An antibody Fv against a tetratricopeptide repeat protein from Bacilli

The starting design is an antibody Fv that sits across the helices and loops of a tetratricopeptide repeat protein from Bacilli. All structures, and all gains, losses and ties in binding described here, are computational estimates rather than measurements.

Target sequence: MFKGLFKKRNSHVPKKEENQTPETKPARDPEELKQELHHLQQQLRQAEDGDKITILNNLGQIYQELGDADQAIQYFEKSLAEKEQFGSAYNGLLFLYDRKRQEAARAKNDDEIQKWVSKMDRLVDMSKRVMRSSLS

Starting design: VH: QVQLKESGPDLVQPSQTLSLTCTVSGFSLTDYSVHWVRQPPGKGLEWVGTLMYFGLPFYNSALKSRLSISRDTSKNQVFLKLSSLETEDTAMYYCTRVDQGPNGSWLSDYWGQGTSVTVSS VL: DIQMTQTTSSLSASLGDRVTFSCRASQDIQNYLNWYQQKPDGTVKLLIFYASRLYSGVPSRFSGSGSGTDYSLTIANLEQEDFATYFCQQGFIPLATFGSGTKLEIK

Predicted starting complex, target first:
């Protein structure tokens, strides 16, 4: 049995992700994306803390456009570990965690469902923290 | 098909609480977030707040001290309450379905027709 | 918060013209920029998302461009039905904000 937010959400795969944009087609030329990926990875080794977040977000975006969800998730998670904030990392993780949960549900893989539900719950808790700090 | 419809009083007095309902059909409130957006006469669109599909409300900072957004998922309803009304709260109020995809983000793909609210003594 | 600026409040053009609407964000929004059309009767519909992606069912005479903080919407071969007000909106963060709108008046 999965816990948290995903249990309260409809576990049925919503049609919105199939009808809005084709996730499997990159917006940019894959060879240009790979060149930019290499450039950003070099920049990351040299980055200051502020620059680091921007580079991590861009790496996550490129991996997402290339269809490498696992790498996209890793870079977006590193970005939020540097600073909890709304932006491309939050947007990307919210989408990718839900896609992973849906894939696990279709495969009837209870351990994977629980993994991605837990990650979604932590992301929602971060949302609460970001919203609470804006009240002050 | 996907529909949103706003309902509530069209005339209210200053200092009262505005209560609006957005009734949705063709989608689940646990799958899509909902924006409340308002438009004062002759002016542009102003985001009021959002009820996220996971149940958390986000509020416009200028309004948050007077604002409450909630839902009843079993009734397909999202609620807006705005307290301590002022004449500046006079506007057309819309609710919208919010979609998020891999390259798109917080966008409103379906809009209600809007409901007119006048705050007048 | 992210502010969206549309400095032109109205434009006038003739049928068949090409018009361009401008929108500026107070910070880099990484192409998370949407365009909406509001008809005189108050109905609103999505035209463009992610700066340049055409929403389903929108005529190809509509196009979007820009990056960073500066974005544009273009209508080629203006038709009678295009008489409306056009709003930009940032979709970068859940705390949405709209531009003030540009009204297109057909001569």
């Amino acid at each position: 049995m999965f816990k948290g937010l995903f249990k309260k959400r409809n576990s049925h795969v919503p049609k919105k992700e199939e009808n809005q944009t084709p996730e499997t087609k990159p917006a940019r030329d894959p060879e240009e994306l790979k060149q930019e990926l290499h450039h950003l990875q070099q920049q990351l080794r040299q980055a200051e803390d502020g620059d680091k977040i921007t580079i991590l977000n861009n790496l996550g975006q490129i991996y997402q456009e290339l269809g490498d969800a696992d790498q996209a998730i890793q870079y977006f998670e590193k970005s939020l570990a540097e600073k909890e904030q709304f932006g491309s990392a939050y947007n990307g993780l919210l989408f990718l965690y839900d896609r992973k949960r849906q894939e696990a549900a279709r495969a009837k893989n209870d351990d994977e469902i629980q993994k991605w539900v837990s990650k979604m719950d932590r992301l929602v808790d971060m949302s609460k923290r970001v919203m609470r700090s804006s009240l002050s | 098909q996907v529909q949103l419809k706003e309902s509530g009083p069209d005339l209210v007095q200053p200092s009262q609480t505005l209560s609006l309902t957005c009734t949705v059909s063709g989608f689940s409130l646990t799958d899509y977030s909902v924006h409340w957006v308002r438009q004062p006469p002759g002016k542009g669109l102003e985001w009021v707040g959002t009820l996220m599909y996971f149940g958390l409300p986000f509020y416009n900072s200028a309004l948050k001290s007077r604002l409450s957004i909630s839902r009843d998922t079993s009734k397909n309803q999202v609620f807006l309450k705005l307290s301590s009304l002022e004449t500046e709260d006079t506007a057309m109020y819309y609710c919208t379905r919010v979609d998020q995809g891999p390259n798109g983000s917080w966008l409103s793909d379906y809009w209600g027709q809007g409901t007119s609210v006048t705050v007048s003594s | 918060d992210i502010q969206m600026t549309q400095t032109t409040s109205s434009l006038s053009a003739s049928l068949g013209d090409r018009v361009t609407f401008s929108c500026r964000a107070s910070q880099d929004i990484q192409n998370y920029l949407n365009w909406y059309q509001q008809k005189p009767d108050g109905t609103v519909k999505l035209l463009i998302f992610y700066a340049s992606r055409l929403y389903s069912g929108v005529p190809s005479r509509f196009s979007g461009s820009g990056s960073g903080t500066d974005y544009s919407l273009t209508i080629a071969n203006l038709e009678q039905e295009d008489f409306a007000t056009y709003f930009c909106q940032q979709g970068f963060i859940p705390l949405a904000t709209f531009g003030s709108g540009t009204k297109l008046e057909i001569k």

Numbering runs sequentially along each chain and follows no antibody scheme. Binder residues are marked HC (heavy chain) or LC (light chain), and unmarked residues belong to the target.

In CDR-H2, HC Tyr53 and HC Phe54 rest on Leu94, with the former also reaching Arg9 and the latter Val124. HC Phe58 lies against Phe86, Ser127 and Met131. In CDR-H3, HC Gln100 and HC Trp106 hydrogen-bond to Asn91, and HC Pro102 meets Glu23 and Phe95. CDR-L3 covers Phe86 and Gly87. Each variant is compared with its parent, the best design up to that point.

For binding to the target, HC F58L/LC F92V is predicted to be inconsequential. HC Leu58 holds on to Met131 but gives up Phe86 and Ser127. LC Val92 keeps both the packing on Gly87 and the backbone hydrogen bond to Asn91, which needs no particular side chain. Smaller hydrophobic residues seem tolerable here, though a new salt bridge from HC Asp31 to Arg9 may offset some loss.

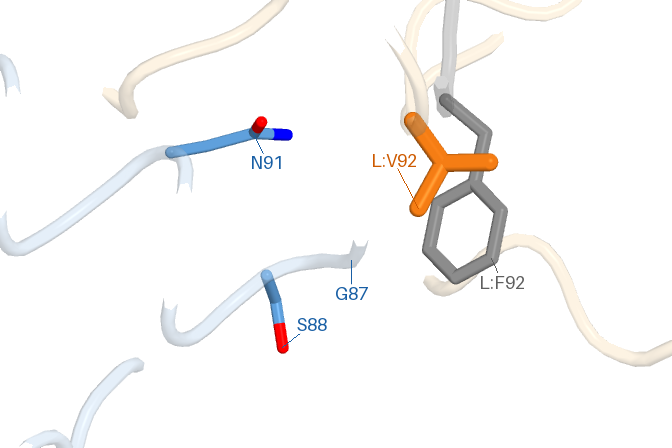
LC F92V beside Gly87, Ser88 and Asn91, with the old side chain in gray, the new one in orange and target residues in blue. In every panel, a dashed line is a polar contact in that particular model; the text counts only contacts that most of the models share.

The prediction for HC F54P/LC Y55I is a large loss in affinity. HC Phe54 spans Leu94 and Val124, whereas proline reaches only Val124, and the pose shifts. LC position 55 loses just a faint touch on Gln20. The missing aromatic ring in CDR-H2, perhaps along with proline's constraint on the backbone, is the likelier cause.

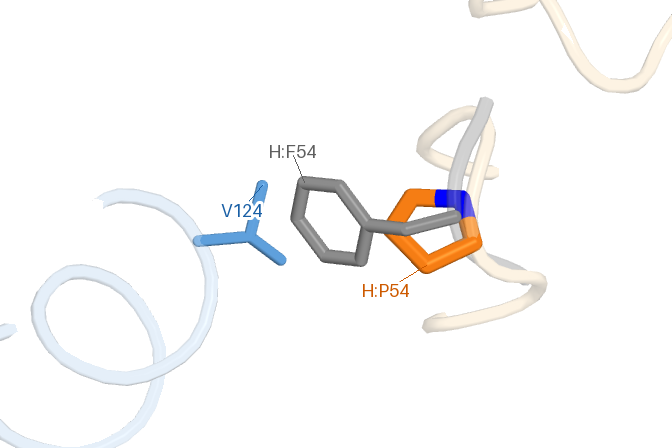
HC F54P near Val124, with the old binder laid onto the new pose.

The modelled consequence of HC Y32G/LC Y50L is preserved binding. Neither position has a steady target contact before or after, which probably explains why both rings can go. The pose moves, bringing HC Tyr53 onto Met120 and taking HC Pro102 off Glu23.

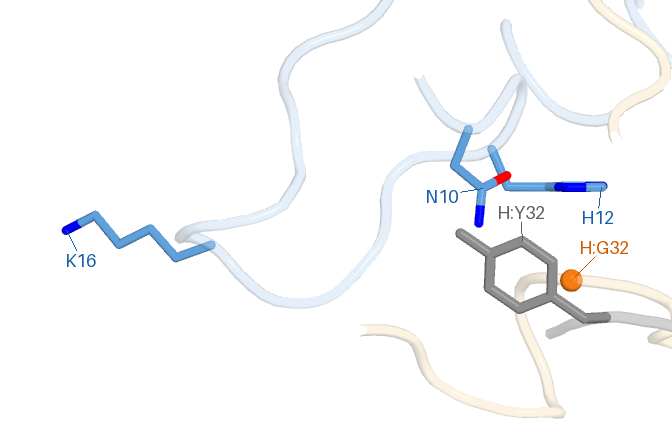
HC Y32G with Asn10, His12 and Lys16.

Given HC F54N/S105F, the variant is expected to fall far short of the parent in binding. The small, polar HC Asn54 only grazes Asp121 and Val124, and in the shifted pose HC Tyr53 also leaves Leu94. HC Phe105 gains packing on Asn91, where serine had no steady contact. As with proline, the result suggests that the Leu94 and Val124 patch wants a large hydrophobic partner, although neither substitution is tested alone.

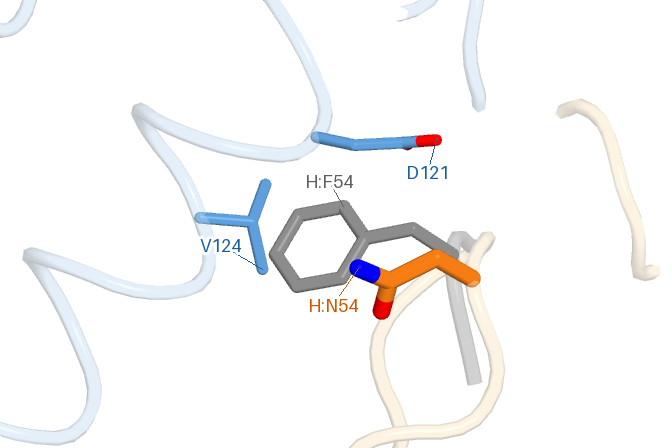
HC F54N near Asp121 and Val124, with the old binder laid onto the new pose.

HC D99Y/LC Y55D makes little difference to predicted binding. Both original residues merely brush Gln20. Now HC Tyr99 lies against Lys16 and Glu17, and LC Asp55 forms a salt bridge with Lys16. However, HC Phe54 slips off Leu94 and HC Pro102 off Glu23 and Phe95, so the gains and losses may cancel.

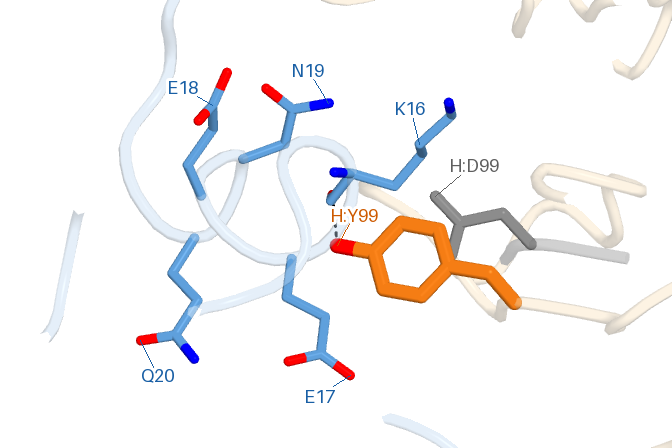
HC D99Y beside the stretch from Lys16 to Gln20.

The computed verdict on HC Y53E/Y59N is a steep drop in affinity. HC Glu53 makes no steady contact where tyrosine met Arg9 and Leu94, and HC Asn59 loses a marginal touch on Met131. The pose shifts, and HC Phe54 comes off Leu94 too. A carboxylate is probably a poor substitute for a ring beside this leucine.

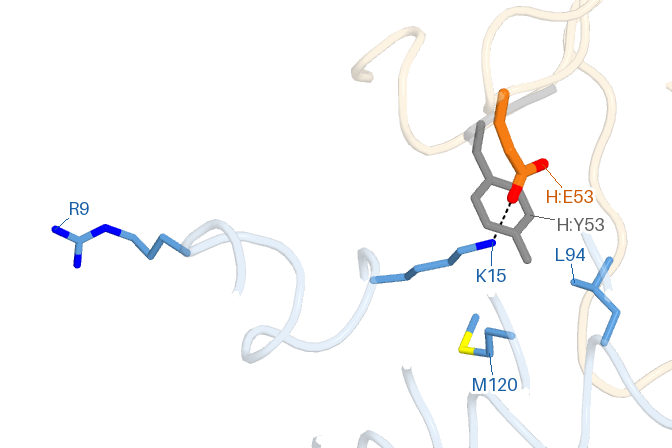
HC Y53E with Arg9, Lys15, Leu94 and Met120.

The predicted consequence of HC Y53R/LC P94S is greatly weakened binding. The parent's HC Tyr53 contacts Arg9 and Leu94, and its LC Pro94 rests on Phe86. The variant cannot be placed on the target with confidence, so its contacts are unknown. Charge of either sign at HC position 53 has now accompanied a large loss, but removing the proline could matter as well.

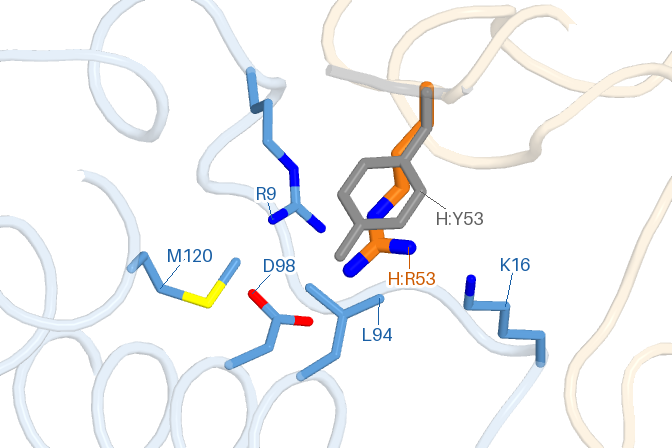
HC Y53R, laid onto the earlier design's pose, with Arg9, Lys16, Leu94, Asp98 and Met120.

With HC G101Y/W106F, the variant is expected to surpass the parent in binding. HC Tyr101 packs on Pro22, whereas glycine only skimmed Phe95. HC Phe106 cannot donate tryptophan's hydrogen bond to Asn91, but it packs against both Asn91 and Leu94. The pose shifts, loosening HC Tyr53 from Leu94, while HC Asp31 and HC Tyr32 engage Lys15 and HC Asp99 forms a salt bridge with Lys16. The gain may come from either mutation or from this rearrangement. Both are carried forward in the new parent.

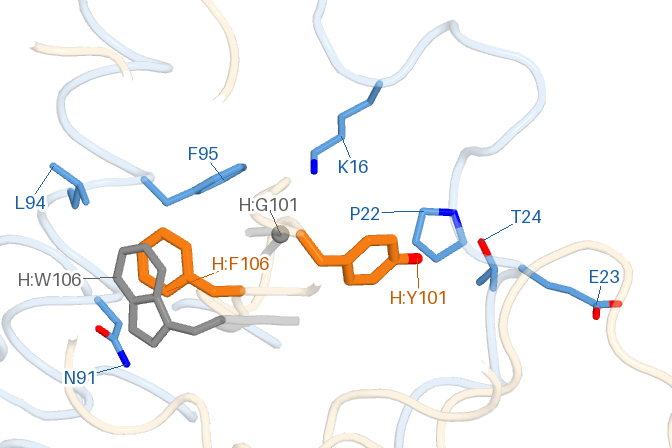
HC G101Y/W106F with Lys16, Pro22, Glu23, Thr24, Asn91, Leu94 and Phe95.

For binding to the target, HC Y101F/F106L is predicted to be harmful. HC Phe101 leaves Pro22 and only brushes Phe95, and HC Leu106 has no steady contact in place of the packing on Asn91 and Leu94. Since tryptophan and phenylalanine both reach this surface, HC position 106 seems to need an aromatic ring, though the lost hydroxyl at HC position 101 may contribute.

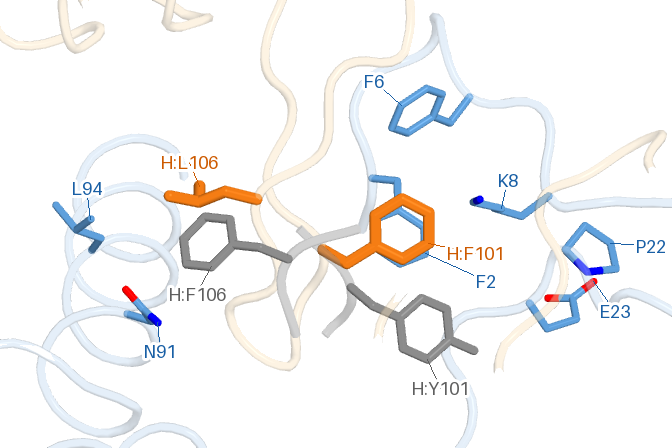
HC Y101F/F106L with target residues including Pro22, Glu23, Asn91 and Leu94.

The prediction for HC P102E/G104M is a loss in affinity. In the parent, HC Pro102 packs on Phe95 and hydrogen-bonds to Gln64 through its backbone. Glutamate loses that bond and hardly meets Phe95, while HC Met104 loses glycine's light touch on Asn91. Proline and glycine have unusual backbone preferences, so replacing them may reshape the tip of CDR-H3.

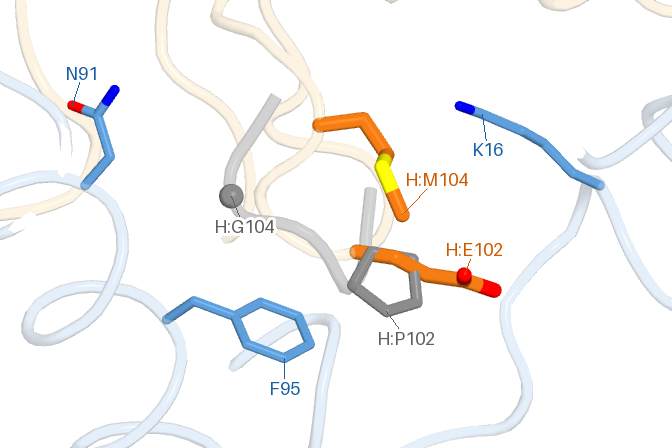
HC P102E/G104M with Lys16, Asn91 and Phe95.

The modelled consequence of LC Q30E/R53T is strengthened binding. LC Glu30 keeps glutamine's hydrogen bond to Ser88, and LC Thr53 packs on Pro22 where arginine lay against Lys25. These contacts do not clearly explain the gain. Removing a positive charge near a lysine may help, as may a charged acceptor for the serine hydroxyl. This variant becomes the parent.

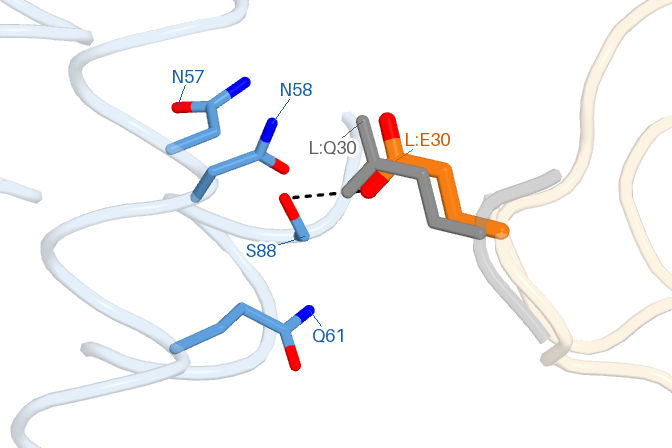
LC Q30E with Asn57, Asn58, Gln61 and Ser88.

Given HC Y53W/LC F92Y, the variant is expected to roughly equal the parent in binding. HC Trp53 packs on Asp98 and Met120, which the parent's tyrosine only grazes, but HC Leu56 loses Met131 as the pose shifts. LC Tyr92 keeps the same contacts with Gly87 and Asn91 as phenylalanine and valine, suggesting a permissive position. Neither mutation is kept at this step.

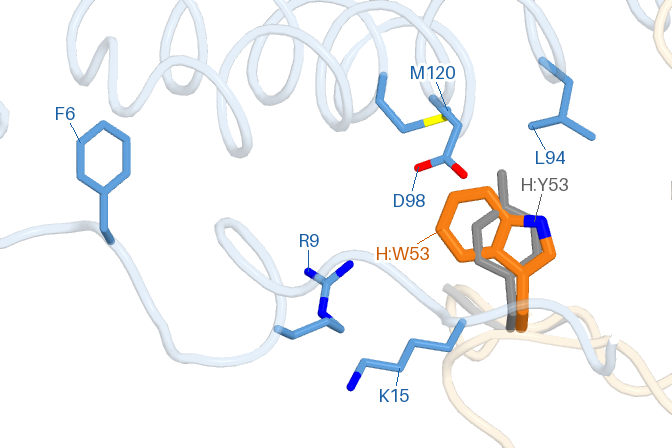
HC Y53W with target residues including Leu94, Asp98 and Met120.

LC Y55H/I93T is predicted to harm binding. LC position 55 has no steady contact with either side chain, and LC Thr93 still sits on Phe86 as isoleucine does. Threonine offers that ring less nonpolar surface, which may be the cost. The shifted pose also takes HC Leu56 off Met131 and HC Gln100 off Phe95.

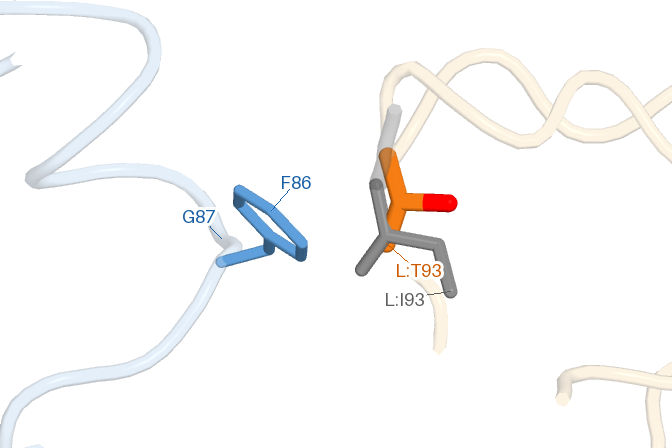
LC I93T beside Phe86 and Gly87.

The computed verdict on HC Y53W/Q100L is a gain in affinity. HC Trp53 packs on Leu94 and Asp98, firming up tyrosine's faint contacts. HC Leu100 gives up glutamine's hydrogen bond to the Asn91 backbone but covers Leu94 as well as Phe95, and the backbones of HC Gly104 and LC Gly91 now hydrogen-bond to Asn91. The earlier tie involving HC Y53W hints that leucine on this hydrophobic patch matters, but the two mutations may act together. Both are kept.

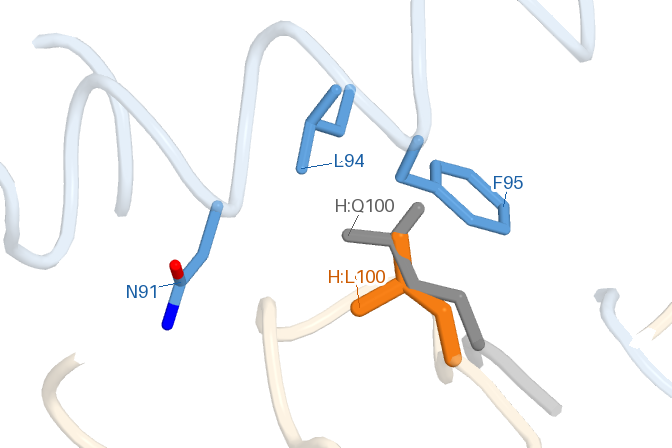
HC Q100L beside Asn91, Leu94 and Phe95.

That variant is the best design overall, carrying HC Y53W/Q100L/G101Y/W106F and LC Q30E/R53T. It has a confidently modelled interface and is predicted to bind far better than the starting design.

Final design: VH: QVQLKESGPDLVQPSQTLSLTCTVSGFSLTDYSVHWVRQPPGKGLEWVGTLMWFGLPFYNSALKSRLSISRDTSKNQVFLKLSSLETEDTAMYYCTRVDLYPNGSFLSDYWGQGTSVTVSS VL: DIQMTQTTSSLSASLGDRVTFSCRASQDIENYLNWYQQKPDGTVKLLIFYASTLYSGVPSRFSGSGSGTDYSLTIANLEQEDFATYFCQQGFIPLATFGSGTKLEIK

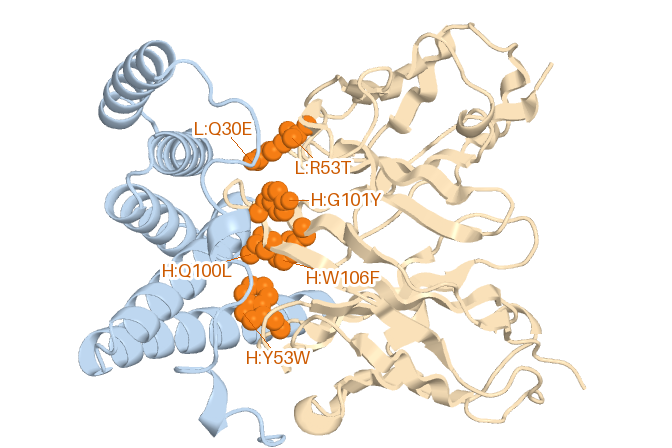
The final complex, with the target in pale blue, the binder in pale orange and side chains that differ from the start as orange spheres.

The predictions favor a binder that covers Leu94, Phe95 and Val124 with large hydrophobic side chains: aromatics at HC positions 53, 54 and 106, and leucine at HC position 100. They also favor keeping HC Pro102 and HC Gly104, whose backbones bond to Gln64 and Asn91. A second nonpolar surface, around Phe86 and Met131, is served by HC Leu56, HC Phe58, LC Ile93 and LC Pro94. Polar contacts complete the interface, notably HC Asp99 with Lys16 and LC Glu30 with Ser88, while LC position 92 accepts varied hydrophobic or aromatic residues.

The predictions disfavor charge at HC position 53, proline or asparagine at HC position 54, leucine at HC position 106, and small polar residues facing Phe86. Because every variant changes a pair of residues, these preferences are inferences, best supported where different substitutions at one position agree.